# Side-chain changes in a minibinder against a Streptomyces recombinase zinc beta ribbon protein

The target is a recombinase zinc beta ribbon domain-containing protein from Streptomyces, and the sequence used here may be just one domain of it.

Target sequence: MPEEQAGKRPEAREPLLDQCAVCGLCGEPCRYAHTAPGEPARYYCRSDCQPAVPAAELEARVGRAVMERLCTPAGLARMAAAEQLLRRLGHELPEPVPRSAAHAVRQWDLVLDEASRRSAVRESLLSVALSPSRDRPEAVRLFYAWRRPPVRLFDLE

Starting binder, 65 residues: LKRLREMTVAELAALARVDPEVSRPIERFAREIKGAFLGEQQRLVNEMFEELNRILEARIERARQ

Predicted complex (target, then binder):
Amino acid sequence: MPEEQAGKRPEAREPLLDQCAVCGLCGEPCRYAHTAPGEPARYYCRSDCQPAVPAAELEARVGRAVMERLCTPAGLARMAAAEQLLRRLGHELPEPVPRSAAHAVRQWDLVLDEASRRSAVRESLLSVALSPSRDRPEAVRLFYAWRRPPVRLFDLE
Amino acid sequence: LKRLREMTVAELAALARVDPEVSRPIERFAREIKGAFLGEQQRLVNEMFEELNRILEARIERARQ
Repeated sequence: MPEEQAGKRPEAREPLLDQCAVCGLCGEPCRYAHTAPGEPARYYCRSDCQPAVPAAELEARVGRAVMERLCTPAGLARMAAAEQLLRRLGHELPEPVPRSAAHAVRQWDLVLDEASRRSAVRESLLSVALSPSRDRPEAVRLFYAWRRPPVRLFDLE
Repeated sequence: LKRLREMTVAELAALARVDPEVSRPIERFAREIKGAFLGEQQRLVNEMFEELNRILEARIERARQ
């Protein structure tokens, strides 16, 4: 984090799960920090209730869950219907909308920038609680608190 | 008069070609979806269909009066 330039707020520089990741044992927001200079960042329980979790791995798991949440089969069908509606009316489509949850998950990894990832998280997730796995102490279980579902769409066939 | 949920995409498109009240939410959606990422795309789709549904339901209700 070289690199907190005073007076500027580079939105893409904040940790993805800032204020969103909480310790499932004590309920406090997790701390994002590096173990040592040059080492990968981790999310820490502020009260040391559980081992720190590698940030890249946690963020990847949360990103997958967020994209899967956004791309329910009904939601994807509505997006496909909207795409077909535009095509039939002669509107230009800038990019194909995702046709599957797997496609959407790949977009998280390969296409979305940090601002887009943060927006997707903010639209979907209230919090994610981290709890230790009983069988593997370094594994973590995730418990999601999702925002209320988007307003329902009526299906078009 | 059909409810939105009873229409095919082809039927909705045909209606939109001749009915500006129906085409207007679709045209707004077409403008706004450009540059949107997945989560915003889903929100915009929901808003478009909700508005279309409100329009069609209002027509059905008035026809019953």

The site centres on a largely nonpolar helical stretch of the target that includes M79, A81, A82, L85, L86 and L89, with R78 and R88 near its ends. Around it lie the target's loop from H91 to P98, a more polar helix carrying S116, S119 and E123, and the tail from P150 onward. The binder meets this surface with three helices and nearby loops.

Every structure here is a model, and each verdict comes from a computed assessment of the interface, with no affinity measured. Each design is made from the running best, initially the starting binder, and compared with it.

## Helices 1 and 3

Design 1 combines A13S and E40D. In helix 1, A13 rests against target R88 and L89, while E40 in helix 3 only grazes target E123. Predicted binding is essentially unchanged. Serine keeps both of alanine's partners, and aspartate brushes target S116 and S119. The changes are probably too conservative to matter, and neither is kept.

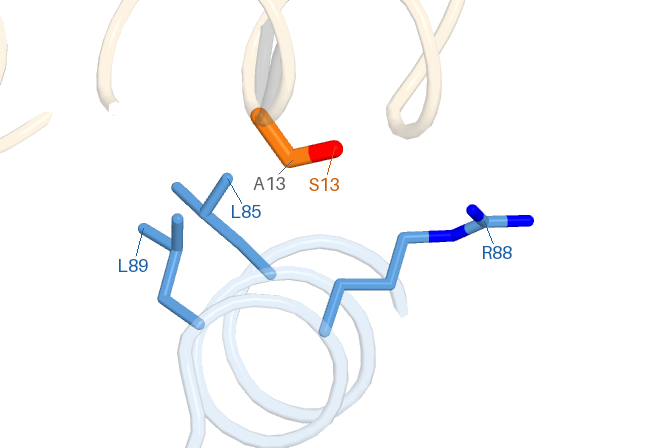
A13S beside target L85, R88 and L89, with the old binder laid onto the new pose, the old side chain in gray, the new one in orange and target residues in blue. In every panel, a dashed line is a polar contact in that particular model; the description keeps to bonds found in a majority of the models.

Design 2 makes E50H at a helix 3 position with no steady hold on the target. It ties with the running best in silico. Histidine finds no lasting partner either, which likely explains why removing the negative charge has so little effect.

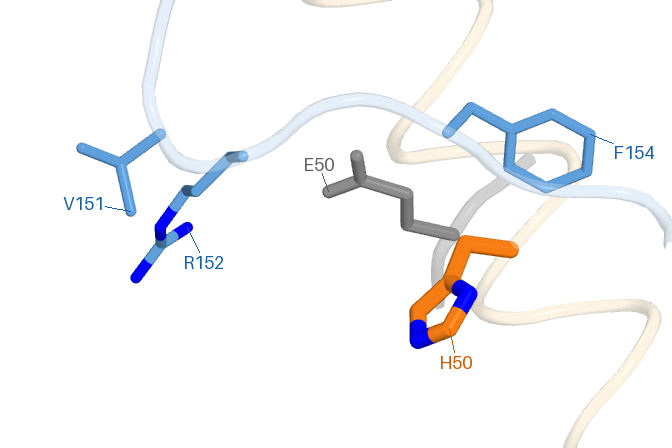
E50H, shown with target V151, R152 and F154.

Design 3 pairs E50K with N53S, and of the two original residues only N53 touches the target, at F154. The modelled interaction stays about as strong. Neither new side chain makes a steady contact, so this end of helix 3 appears to tolerate both a charge reversal and a shorter residue.

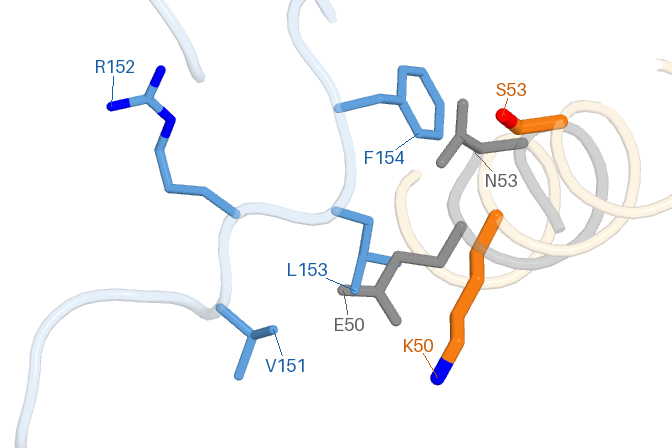
E50K and N53S alongside target V151, R152, L153 and F154.

Design 4 carries L12D and V45I. L12 in helix 1 leans on target L85, and V45 in helix 3 sits against target R78, M79 and A82. The pair is computed to be unfavorable and is dropped. I45 retains valine's partners, but D12 hardly reaches L85. Binder E27 gains a hydrogen bond to target H91, while A30 loses target L86. Placing a carboxylate beside a nonpolar patch is the likelier cost, although the bulkier isoleucine may contribute.

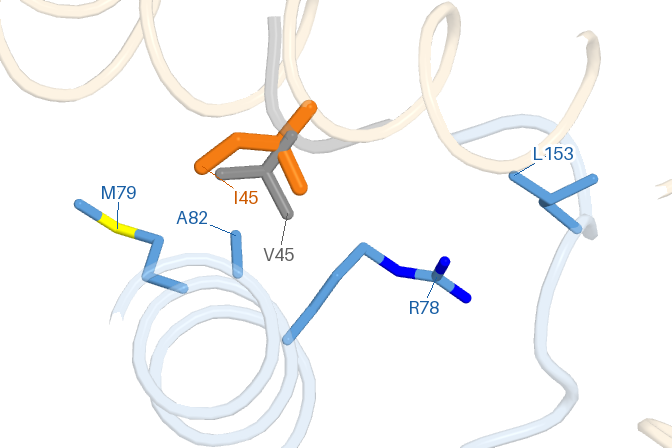
V45I with target R78, M79, A82 and L153.

Design 5 introduces A10K in helix 1, where the alanine just skims target R88. By the score, it is level with the running best. Lysine lies against R88, binder I33 replaces K34 on target P94, and L38 loses target M79. Any benefit from the added packing may be offset by bringing two positive side chains together.

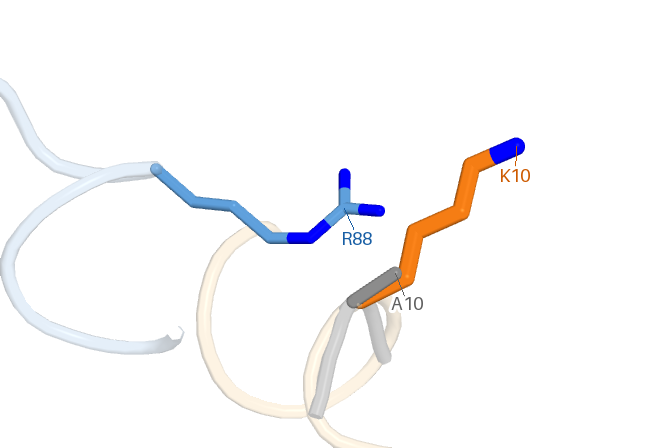
A10K next to target R88.

Design 6 makes A13L, at the alanine facing target R88 and L89, and N53M, at the asparagine on target F154. It underperforms in silico. L13 adds target L85 and M53 keeps F154, but binder A30 loses target L86, and both L38 and Q41 lose target M79. Extra bulk may shift the binder on the central patch, though neither mutation can be singled out.

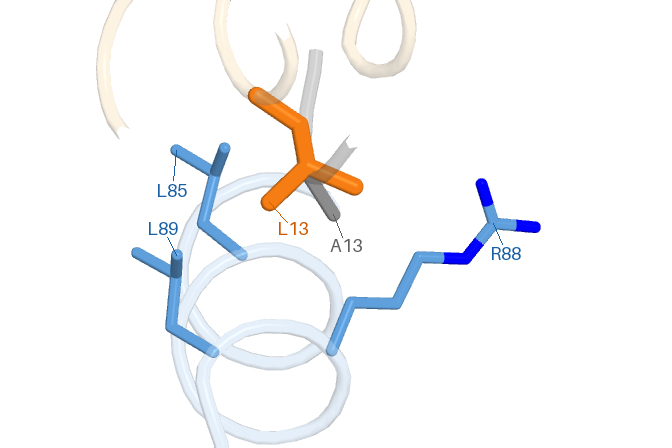
A13L among target L85, R88 and L89.

Design 7 joins E40R with F49I. E40 lightly touches target E123, whereas F49 spreads across target A81, A82, L153 and L156. Predicted binding hardly moves. R40 grazes target S119, and I49 settles against target R78, R152 and L153. Binder V9 and N46 pick up F154 and P150 in the target's tail, perhaps compensating for the missing ring. The starting binder remains the running best.

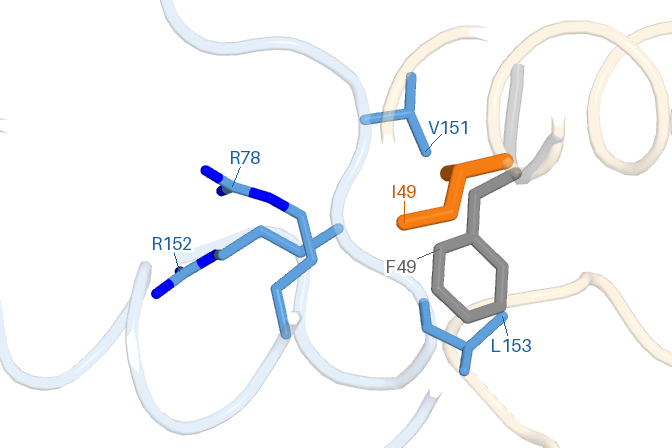
F49I with target R78, V151, R152 and L153, the old binder superimposed on the new pose.

## Helix 2, helix 3 and the loop between them

Design 8 has A30G and F37W. A30 in helix 2 contacts target L86 and H91, and F37 in the loop contacts target L112, S116 and S119. The combination is computed to be roughly neutral. Glycine keeps only a faint touch on L86, while tryptophan reaches target L70, L112 and A120. Either the larger ring offers little, or its benefit is cancelled by a glycine in the helix.

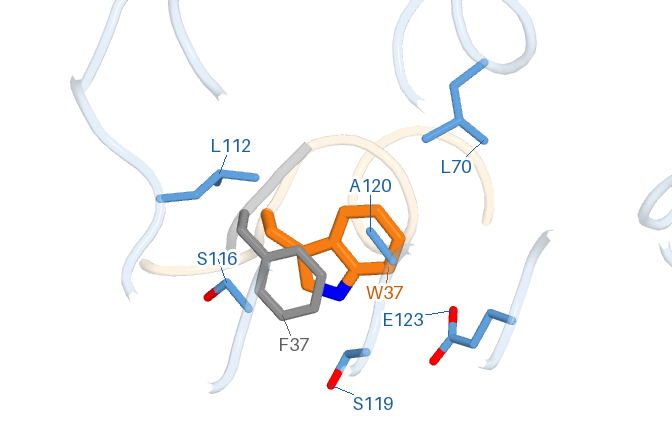
F37W amid target L70, L112, S116, S119, A120 and E123.

Design 9 makes F37R alone, replacing the same ring on target L112, S116 and S119. Predicted binding is improved, and this becomes the running best. Arginine lies along target A115, S116 and S119. Binder T8, I33 and R43 gain target E157, P94 and E123 respectively, while A30, K34 and Q41 give up contacts. A long, positive side chain plausibly suits this serine-bearing surface, flanked by acidic residues, better than an aromatic ring does.

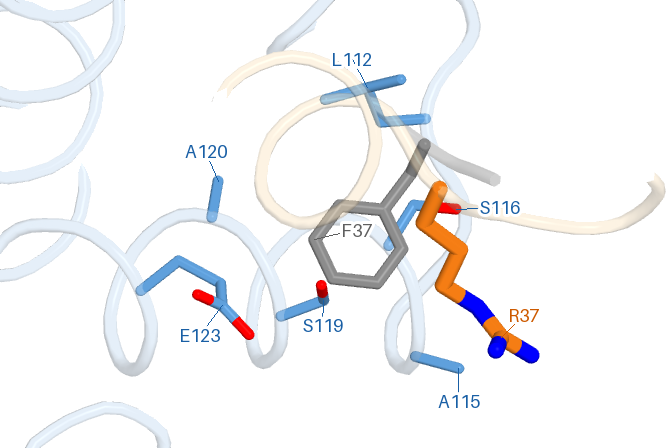
F37R with target L112, A115, S116, S119, A120 and E123.

Design 10 adds F29W and F49I. In the running best, F29 of helix 2 covers target A82 and L86, and F49 touches target R78, A81, A82 and F154. The modelled interaction gets weaker, so neither mutation stays. W29 has no stable target contact, and I49 meets only target R78 and L153. Since F49I is tolerated in design 7, a poor fit for tryptophan seems likely, but the different backgrounds leave this uncertain.

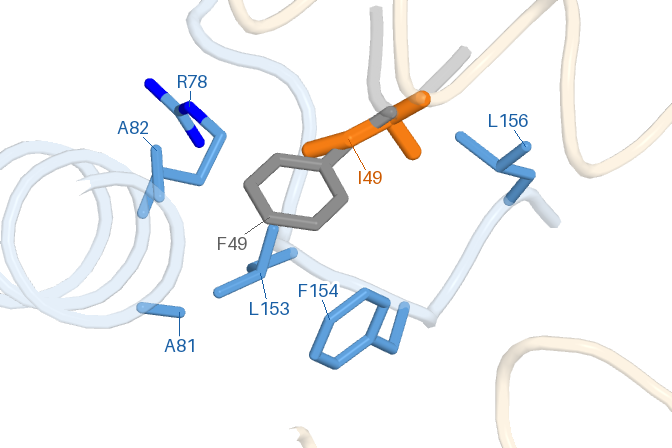
F49I near target R78, A81, A82, L153, F154 and L156.

Design 11 brings S23N and Q42F. S23 in helix 2 has no regular partner on the target. Q42 in helix 3 rests on target L70 and M79 and hydrogen bonds to the L70 backbone. This design outperforms the running best in silico, and both mutations are carried forward with R37. N23 remains unengaged, while F42 nestles against target L70, C71, G75 and M79. The backbones of binder G39 and E40 now hydrogen bond to target S119, although L38 loses target M79 and P98. The contacts suggest that a ring on this nonpolar patch outweighs the glutamine's hydrogen bond, but Q42F is not tested alone.

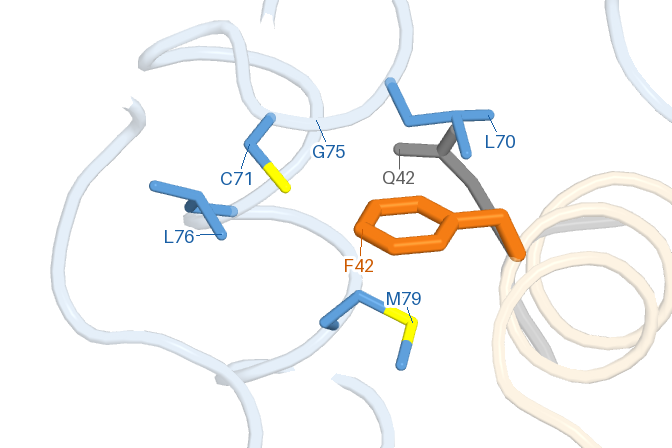
Q42F beside target L70, C71, G75, L76 and M79.

Design 12 combines F29V with R37S, changing the ring on target A82 and L86 and the arginine along target A115, S116 and S119. It is inferior by the score and is set aside. V29 scarcely reaches L86. S37 touches S116 and hydrogen bonds to S119, but the bond from the binder's G39 backbone to S119 disappears. Both replacements may simply be too short, and serine also gives up the positive charge.

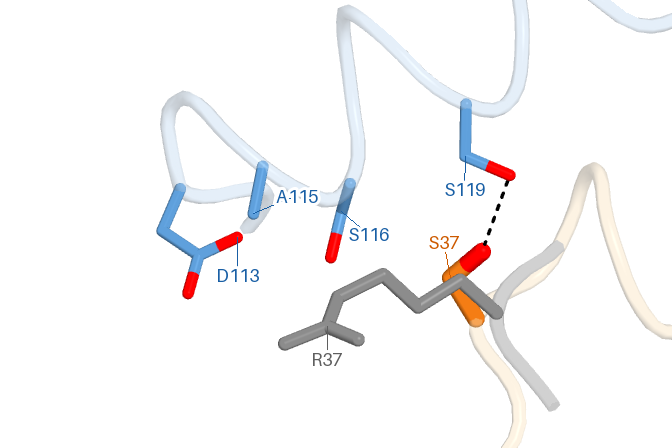
R37S with target D113, A115, S116 and S119.

Design 13 makes I26M and F29L, both in helix 2. I26 lies on target L85 and L89, and F29 on target A82 and L86. The pair is computed to be favorable and joins the running best. M26 keeps the same partners, L29 holds L86 but not A82, and binder I33 gains target L93. Binder T8, V9 and R17 each lose some packing. The contacts alone do not explain the gain, though the two more adaptable side chains may let the helix seat more comfortably.

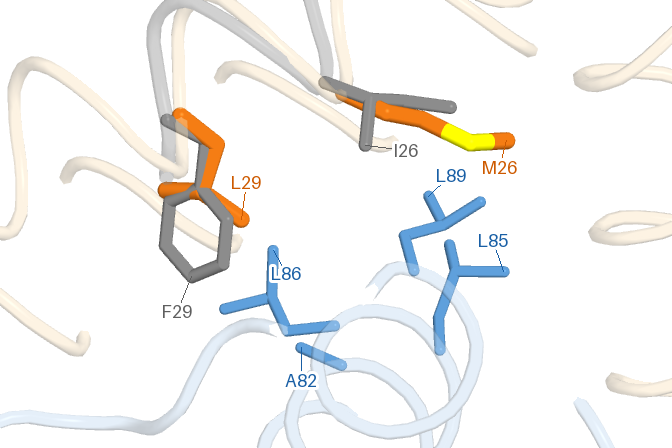
I26M and F29L facing target A82, L85, L86 and L89.

Design 14 carries G39R and N46W in helix 3. The G39 backbone hydrogen bonds to target S119, while N46 hydrogen bonds to target R78 and touches target P150. Predicted binding is sharply reduced, and both mutations are discarded. R39 presses against target M67, L70 and A120, and W46 keeps only P150. Both hydrogen bonds are gone, and binder R37 comes away from target A115 and S116. A large side chain in place of glycine may push the loop off the target, but the lost bond to R78 could matter too.

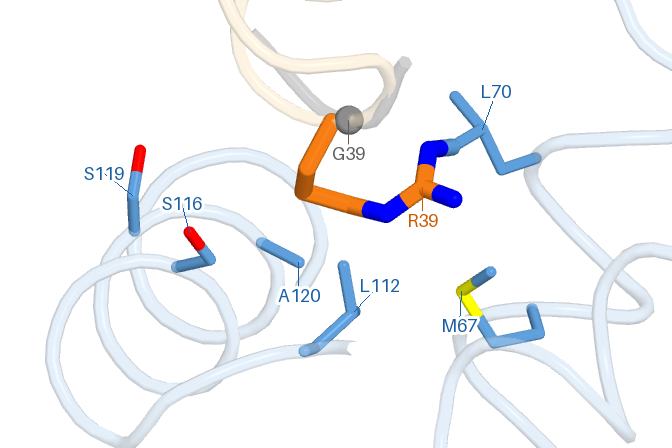
G39R with target M67, L70, L112, S116, S119 and A120, the old binder overlaid on the new pose.

## The binder's loops and helix 3

Design 15 makes L4M in the N-terminal loop, where leucine touches target F154. The modelled interaction is about the same, and L4 stays. Methionine contacts target L153 instead, as does binder E50. This looks like an even trade of nonpolar contacts along the target's tail.

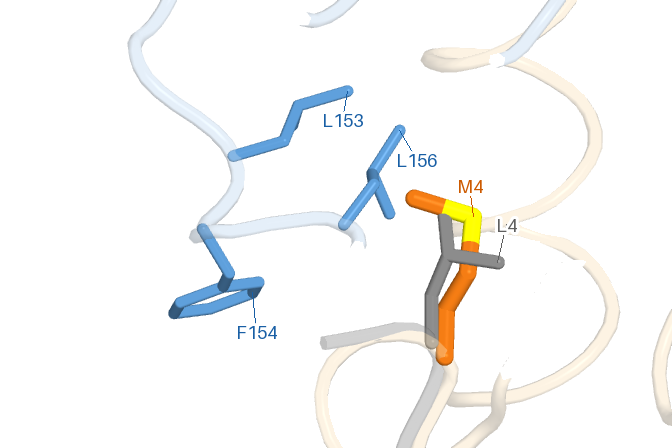
L4M near target L153, F154 and L156.

Design 16 pairs R37E with V45S. In the running best, R37 forms a salt bridge with target D113 as well as lying along target A115, S116 and S119. V45 sits on target R78, M79 and A82. The design underperforms in silico and is not kept. E37 preserves the packing and hydrogen bonds to S116, but puts a negative charge near D113. S45 only brushes M79 and A82, and the binder's E40 backbone loses its bond to S119. Charge repulsion and lost nonpolar packing are both plausible causes.

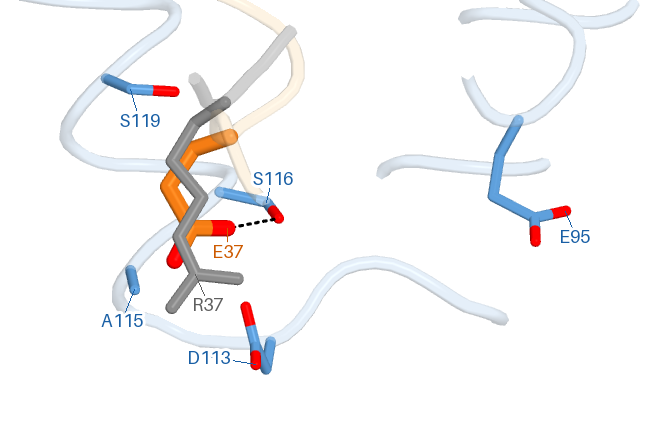
R37E with target E95, D113, A115, S116 and S119.

Design 17 combines R5M and F42M. R5 in the N-terminal loop skims target L153, F154 and D155, and F42 rests on target L70, C71 and M79. Predicted binding is reduced, leaving the running best as it is. M5 contacts F154, M42 contacts target L70, G75 and M79, and binder R17 loses its hydrogen bond to the backbone of target R88. Methionine may fill the patch less well than a rigid ring, or removing a positive charge near D155 may carry a cost.

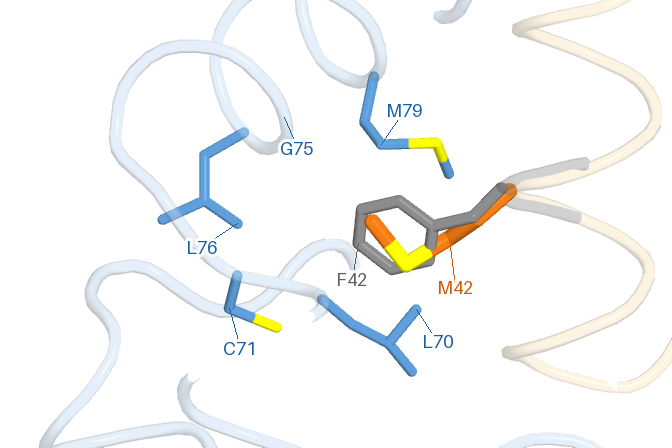
F42M beside target L70, C71, G75, L76 and M79.

## The whole interface

The best design overall is design 13, which carries S23N, I26M, F29L, F37R and Q42F. It is far superior to the starting binder by the score, and its interface is predicted with confidence.

Final sequence: LKRLREMTVAELAALARVDPEVNRPMERLAREIKGARLGEQFRLVNEMFEELNRILEARIERARQ

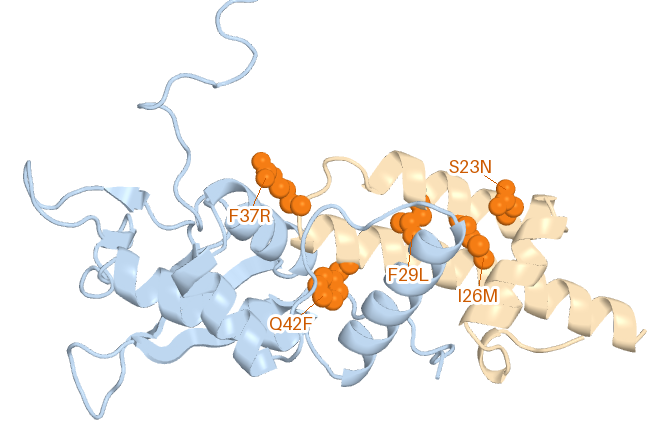
The whole final complex, with the target in pale blue, the binder in pale orange and the side chains that differ from the start as orange spheres.

The predictions favor nonpolar cover for the target's central helix, supplied by binder V9, A13, M26, L29, V45, M48 and F49. Methionine at 26 and leucine at 29 do well together. Phenylalanine at 42, introduced alongside N23, appears in the best-ranked designs and lies on target L70, C71 and M79.

On the target's polar helix, the clearest computed preference is arginine at binder position 37, the only gain isolated by a single mutation. In the final model it pairs with target D113, the backbones of binder G39 and E40 bond to target S119, and binder R43 pairs with target E123. Binder N46 and R17 add hydrogen bonds to target R78 and the R88 backbone. Binder positions 4, 10 and 50 tolerate the replacements tried.

The evidence on what to avoid comes from paired mutations, so each warning is provisional. The predictions disfavor designs with an acid at binder position 12 or 37, serine at 37 or 45, tryptophan or valine at 29, methionines at 5 and 42, or larger nonpolar residues at 13 and 53. The largest predicted loss comes from putting bulky side chains in place of G39 and N46 together.